A nanobody against a PepSY domain-containing protein from Clostridium

The starting design was a nanobody (VHH) of 122 residues, modelled against the strands and adjoining loops of a PepSY domain-containing protein from Clostridium. All structures and outcomes described here were computed, and none was measured in an assay.

Target sequence, possibly a single domain of the protein: MNNKQTPIRNIGGATEEQGKIISVDQAKEIALKHANLTSDQVTFGKSELDFDDGIQKYYIEFYYNNREHSFEIDANTGKVLANEKD

Starting nanobody sequence: QVQLQESGGGLVQAGGSLRLSCAASGTIRNFNYMGWYRQAPGKEREFVATIFRSGSAYYADSVKGRFTISRDNAKNTVYLQMNSLKPEDTAVYYCAVNLFGGGPGKIRKRYWGQGTQVTVSS

Here is the predicted structure of the unmutated complex.
């Protein structure tokens, strides 16, 4: 029984952890991978960490070819919760 | 731009079940997530459940295992199945939807329904 927090080595997306979140840089990489882009192809805009409704999540925004890409990413697991291309 | 209409509330005995529905209408249809909140008299509105476009669902600890959120994309409708209801679940339940933000200041545009009363008697 492991009701204690368990450390997780995060390499590109957290799968489980208590009290630790992925970094903003890891969230940006997740967003880029989801869009099949690299950091040198985009210009990052707003990057925010929010705690809302019991969930820590990142809002990541970048621009590619005059299109805005927006992502909400679970800060604990790295899962893409929503994304939109403008 | 968005009108939310909740339904399905009512009076139910402890241990019973209710299913809430919230239909979204209007010109805006690009919600990144839809959710349910509740407010008991004299208390602050609190989070109950949310479901993201990805299908991921999140619940307040107090309702995990008893409540299930789902959505019907064709009807633009979110549901809350509430089982094993307790008197502590008595509240006005509000539907909420969030637009995905574009550019500064848009990521937290939230629209609220009028609410539907749920009363759980012991």
């Amino acid at each position: 029984m492991n009701n204690k927090q368990t450390p997780i080595r995060n390499i590109g997306g957290a799968t489980e952890e208590q009290g630790k979140i992925i970094s903003v840089d890891q969230a940006k990489e997740i967003a880029l991978k989801h869009a099949n882009l690299t950091s040198d192809q985009v210009t990052f805009g707003k990057s925010e960490l929010d705690f809302d409704d019991g969930i820590q999540k990142y809002y990541i925004e970048f621009y590619y070819n005059n299109r805005e890409h927006s992502f909400e990413i679970d800060a604990n697991t790295g899962k893409v919760l929503a994304n939109e291309k403008d | 731009q968005v009108q939310l209409q909740e339904s399905g509330g009512g009076l139910v005995q402890a241990g019973g079940s209710l299913r809430l529905s919230c239909a979204a209408s209007g010109t805006i249809r690009n919600f990144n997530y839809m959710g349910w909140y509740r407010q008991a008299p004299g208390k602050e509105r609190e989070f109950v459940a949310t479901i993201f476009r990805s299908g991921s669902a999140y619940y307040a600890d107090s309702v995990k295992g008893r409540f299930t959120i789902s959505r019907d994309n064709a009807k633009n409708t979110v549901y809350l199945q509430m089982n094993s209801l307790k008197p502590e679940d008595t509240a006005v339940y509000y539907c909420a939807v969030n637009l995905f933000g574009g550019g500064p200041g848009k990521i937290r545009k939230r629209y609220w329904g009028q609410g539907t009363q749920v009363t759980v008697s012991s």

Residues are numbered sequentially along each chain, without an antibody numbering scheme. In the binder's CDR2, F52 and Y58 lay against target I55 and L81, while S54, S56 and Y58 formed hydrogen bonds to the target's L81 backbone, K79 and D74, respectively. N32 in CDR1 hydrogen-bonded to target E72, and framework residues Y37 and F47 met target D53. In CDR3, F100 rested on target S70, A82, N83 and E84, the backbone at G101 and G103 supplied hydrogen bonds, and R110 formed salt bridges with target D52 and D53. Each step introduced mutations into the parent, meaning the best design up to that point.

(1) Predicted binding with R53L/R108H improved. In CDR2, R53 had only grazed target L81 and N83, whereas leucine settled against A82. In CDR3, R108 had scarcely reached target E48, whereas histidine lay against Y59. The pose shifted, and binder F100 gained contact with target E72. Exchanging loosely engaged arginines for shorter, better-seated side chains may have helped, although neither mutation could be credited alone. Both were carried forward.

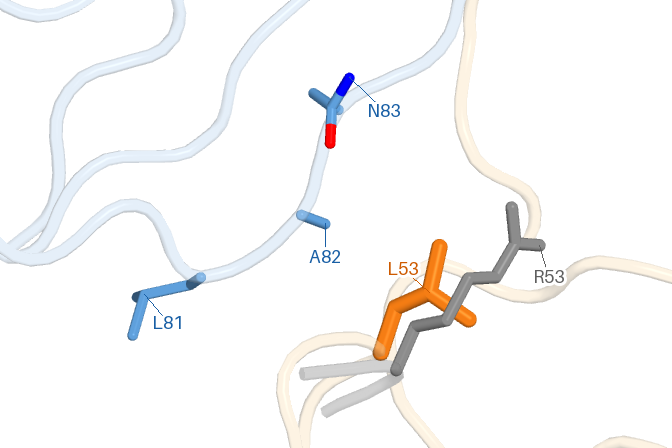
R53L beside target L81, A82 and N83, with the old side chain in gray, the new one in orange and target residues in blue. In every panel, a dashed line is a polar contact in that particular model; only those that persist from model to model count as bonds in the text.

(2) For S54W/G101Q, the computed effect on binding was strongly unfavorable. In the parent, S54 had hydrogen-bonded to the backbone of target L81, and the G101 backbone to target Y59. The variant could not be placed reliably, leaving its contacts unknown. Such bonds require close approach, which the larger side chains may have obstructed. The parent was retained.

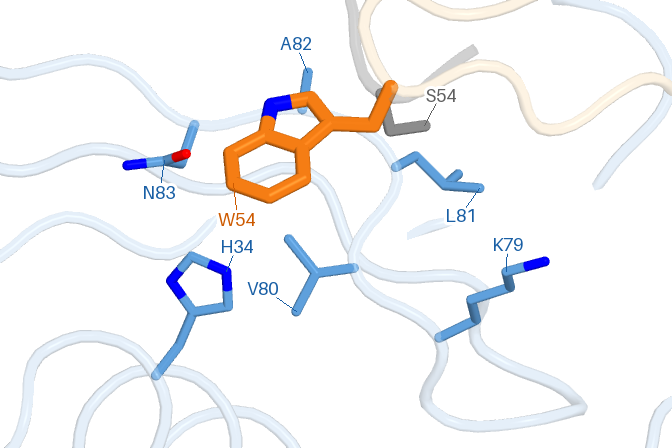
S54W with target H34 and the stretch from K79 to N83.

(3) Were the binder to take on N32Y/R110I, the predicted result would be a large loss of binding. N32 had hydrogen-bonded to target E72, and R110 had paired with target D52 and D53. No dependable pose emerged. Isoleucine cannot form salt bridges, and tyrosine may have been too large to replace asparagine, but their effects were not separable. Neither was kept.

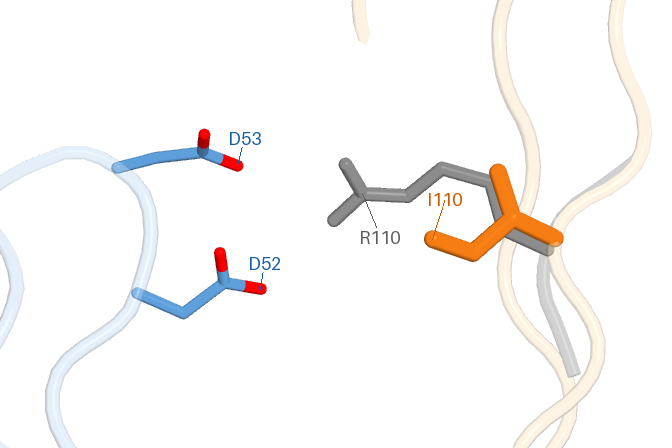
R110I near target D52 and D53, with the variant superimposed on the parent's pose.

(4) The Y58L/F100M variant was expected to bind the target far less tightly than the parent. Y58 had covered target I55 and L81 while bonding to D74, and F100 had spanned target S70 to E72 and A82 to E84. The variant's placement was uncertain. Both replacements were hydrophobic but lacked a ring, suggesting that hydrophobicity alone was insufficient at one or both sites. The pair was discarded.

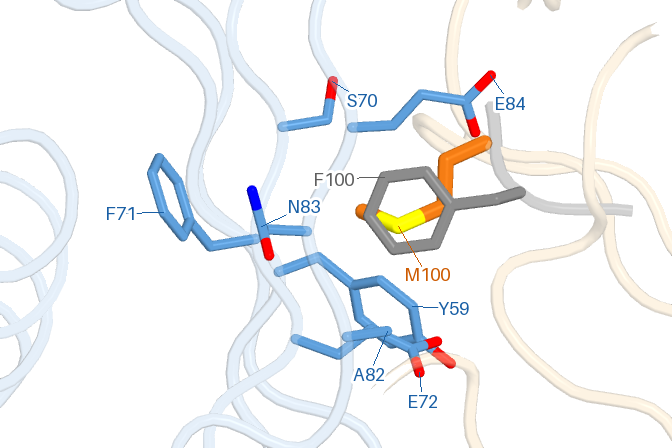
F100M among target Y59, S70 to E72 and A82 to E84.

(5) F52E/H108Y pushed predicted binding sharply downward. F52 had rested against target I55, K57 and L81, and H108 against target Y59, but the new contacts could not be assigned with confidence. Burying a carboxylate beside aliphatic side chains on an already acidic surface was plausibly costly, though the tyrosine may also have contributed. The parent stood.

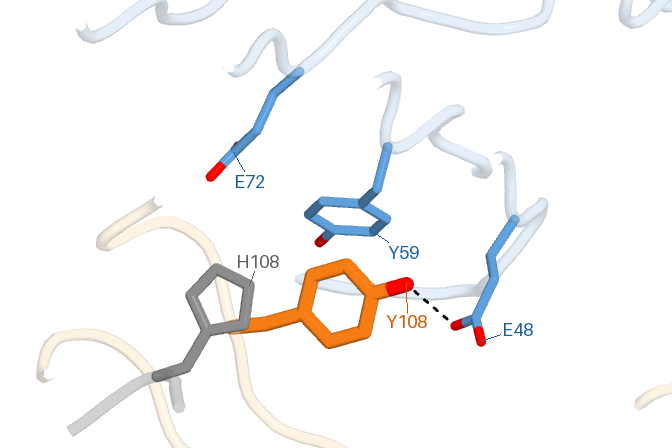
H108Y with target E48, Y59 and E72.

(6) Modelled binding with F100I worsened. Phenylalanine had bridged the target strands carrying S70 and N83, while the isoleucine variant found no well-defined pose. As a single mutation, this suggested that a broad, flat ring suited that surface better than a branched aliphatic group. F100 was retained.

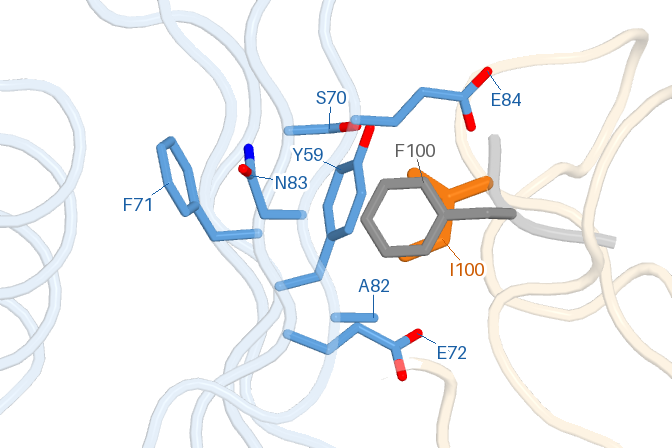
F100I with target Y59, S70 to E72 and A82 to E84.

(7) The predicted effect of L53V/G101M was unfavorable for binding. L53 had leaned on target A82, and the G101 backbone had bonded to target Y59; the variant's arrangement remained unresolved. Valine may have been too short, or methionine may have disturbed a loop conformation available to glycine. As in step 2, G101 was not changed alone, so its role stayed uncertain. Both mutations were dropped.

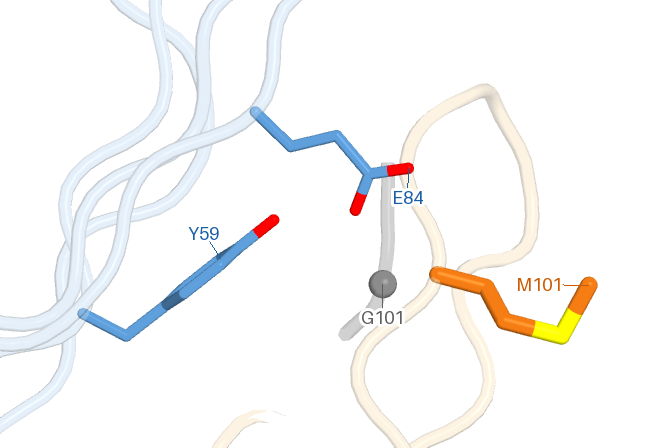
G101M near target Y59 and E84.

(8) Introducing G102Y/G103D resulted in a predicted improvement in binding. In CDR3, G102 had brushed target E68 and S70, and tyrosine made similarly marginal contact with E84 and D86. G103 had formed a backbone hydrogen bond to target E68, whereas aspartate had no persistent partner. Elsewhere, binder I107 gained contact with target Y59, and binder Y33 lost a hydrogen bond to target D53. These contacts did not clearly explain the gain. The variant became the parent.

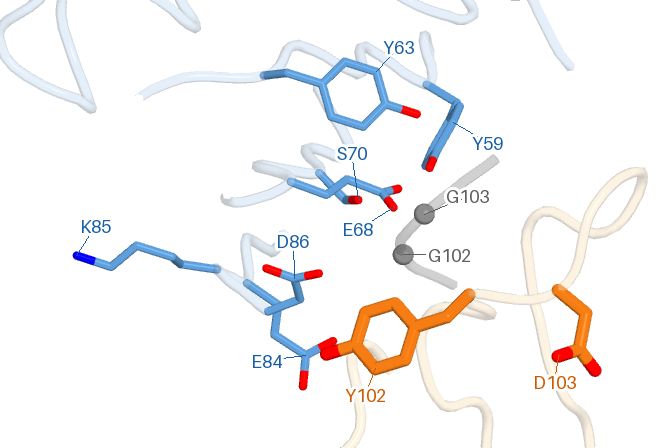
G102Y/G103D with target residues including Y59, E68, S70, E84 and D86.

(9) The G105M/H108L variant was predicted to bind much less tightly than the parent. G105 had only skimmed target K46, but H108 by then lay against target E72 and hydrogen-bonded to it. The variant lacked a trustworthy pose. Leucine's side chain could not supply that bond, and methionine may have restricted the loop; either could have contributed. Neither was adopted.

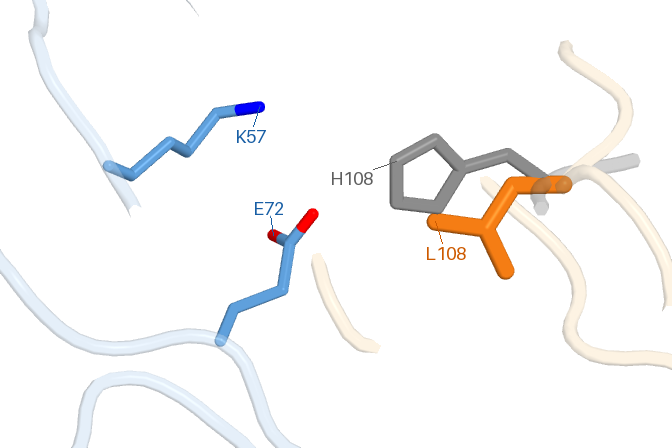
H108L near target K57 and E72, with the variant overlaid on the parent's pose.

(10) Y102G moved computed binding upward. Tyrosine had made only glancing contact with target E84 and D86, and the restored glycine made no lasting contact, so any benefit may have come from backbone freedom. The reversion was kept. The new parent differed from that of step 1 only by G103D, which identified the aspartate as favorable despite its lack of a steady target partner.

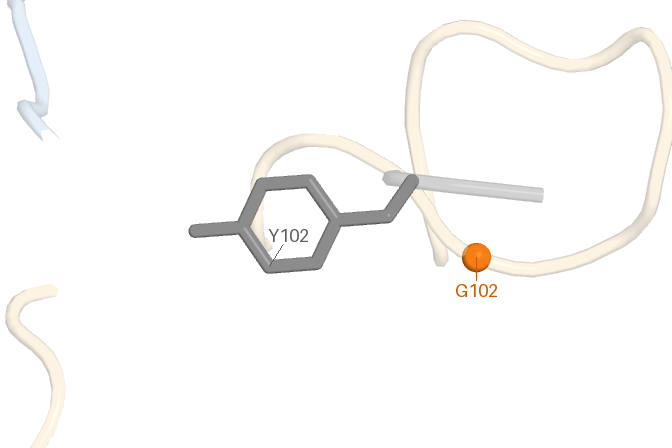
Y102G, with the previous binder laid onto the new pose and no target residue near enough to draw.

(11) Predicted binding with F52W/L53I worsened greatly. Tryptophan kept the contacts of F52 with target K57 and L81 and added E72 and A82. Isoleucine still met target A82 but lost the backbone-to-backbone hydrogen bond that L53 had made with L81. As the pose shifted, binder N32 and T50 gained contact with target A82 and D53, respectively, and binder H108 lost its packing against E72. Added bulk or altered branching may have displaced CDR2 from the target backbone. The parent was unchanged.

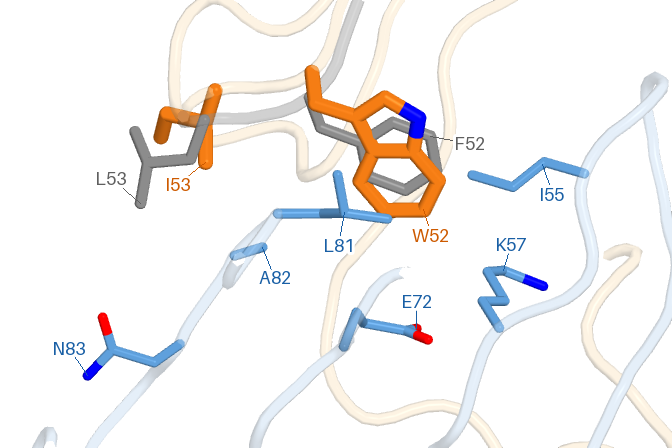
F52W/L53I among target I55, K57, E72 and L81 to N83.

(12) For S54Q/Y58L, the modelled effect on binding was highly unfavorable. S54 had held the backbone of target L81, and Y58 had contacted I55, L81 and D74. No reliable geometry was obtained for the variant. Glutamine may have been too long to reproduce serine's bond, and leucine had no hydroxyl to offer D74, but this step could not distinguish the two. Both were rejected.

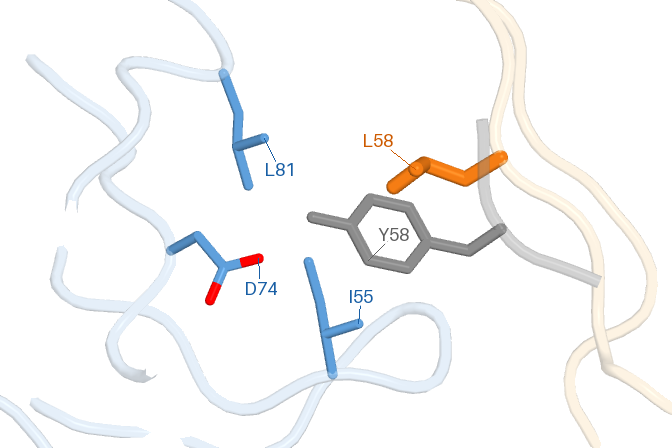
Y58L beside target I55, D74 and L81.

(13) When the binder took on Y33R, the result was a large improvement in predicted binding. This CDR1 tyrosine had hardly reached target D53, whereas arginine formed salt bridges with both D52 and D53. Binder R110 lost its bridge to D52, and the new arginine lay near the like charge of target K57. Pairing with the adjacent aspartates apparently outweighed both costs, and Y33R was carried forward.

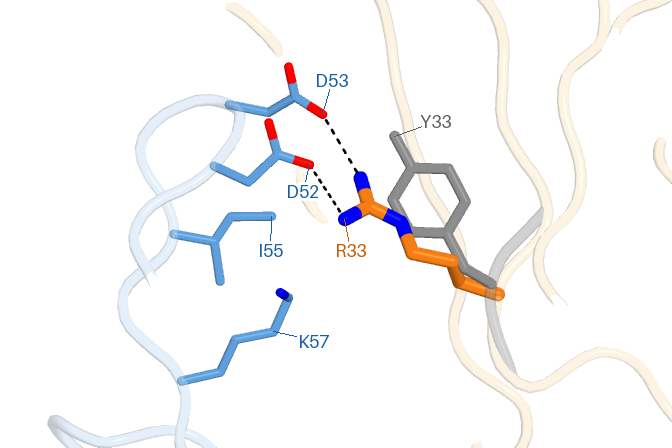
Y33R with target D52, D53, I55 and K57.

(14) The N32D variant was expected to bind far less tightly than the parent. Asparagine had hydrogen-bonded to target E72; aspartate stayed in contact but placed a negative charge beside it. Because the two side chains are similar in size, repulsion and the missing amide donor were the likely causes. New contacts from binder F52, G102 and P104 to target I55, Y59 and K46, respectively, did not compensate. N32 was kept.

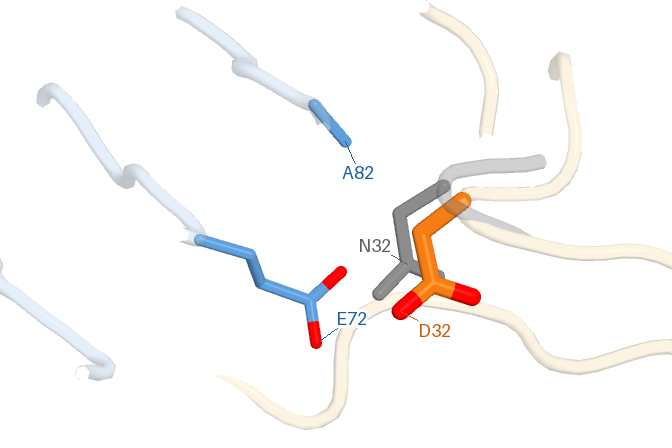
N32D beside target E72 and A82.

(15) N32R drove predicted binding steeply downward. Arginine replaced the hydrogen bond to target E72 with a salt bridge, binder R110 bridged to target D52 and D53, and binder F52 reached target I55. However, binder F100 lost contact with target Y59, S70 and F71. The longer side chain may have unseated that ring, suggesting that complementary charge could not substitute for fit. The parent was retained.

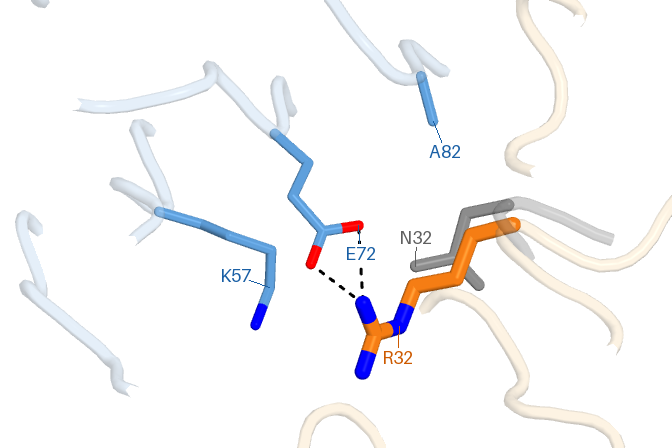
N32R with target K57, E72 and A82.

(16) Computed binding with Y58L alone worsened severely. Tyrosine had combined nonpolar contact at target I55 and L81 with a hydrogen bond to D74, and the leucine variant could not be positioned with confidence. This mutation could therefore have sufficed for the losses in steps 4 and 12, although its partners there were not shown to be harmless. Whether the ring or the hydroxyl mattered more remained open. Y58 stayed.

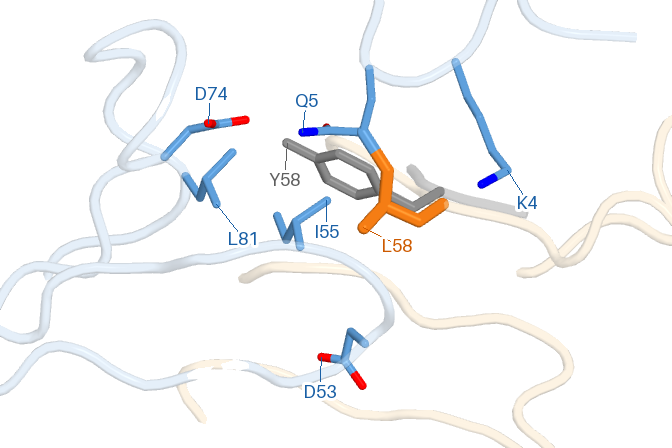
Y58L with target residues including D53, I55, D74 and L81.

The best design overall arose in step 13 and carried Y33R/R53L/G103D/R108H. It was predicted to bind far better than the starting design, and its interface was modelled with confidence.

Final nanobody sequence: QVQLQESGGGLVQAGGSLRLSCAASGTIRNFNRMGWYRQAPGKEREFVATIFLSGSAYYADSVKGRFTISRDNAKNTVYLQMNSLKPEDTAVYYCAVNLFGGDPGKIHKRYWGQGTQVTVSS

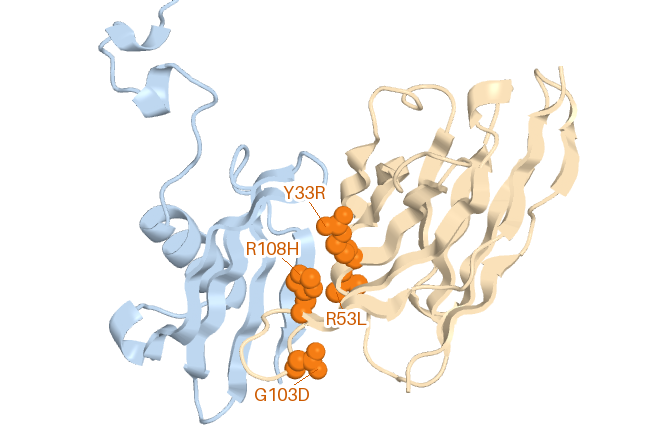
The whole final complex, with the target in pale blue, the binder in pale orange and side chains that differ from the start as orange spheres.

Taken together, the predictions favored aromatic contact with the target's strands and well-fitted polar partners for its acidic residues. Single mutations gave the clearest evidence: arginine at binder position 33 for target D52 and D53, a compact, neutral hydrogen-bond donor at 32 for E72, tyrosine at 58 for I55, L81 and D74, and phenylalanine at 100 across the strands bearing S70 and N83. In CDR3, glycine at 102 and aspartate at 103 were preferred for reasons the contacts did not reveal.

Paired mutations gave less certain support to binder F52 against target K57 and L81, to L53 and a small S54 along the L81 backbone, and to G101, G105 and H108 in CDR3. Binder R29, Y37, F47 and I107 also contacted the target but were never varied. The predictions argued against an acidic or long side chain at 32, against the aliphatic replacements tried at 58 and 100, and, more tentatively, against negative charge at 52 or extra bulk where CDR2 met the target backbone.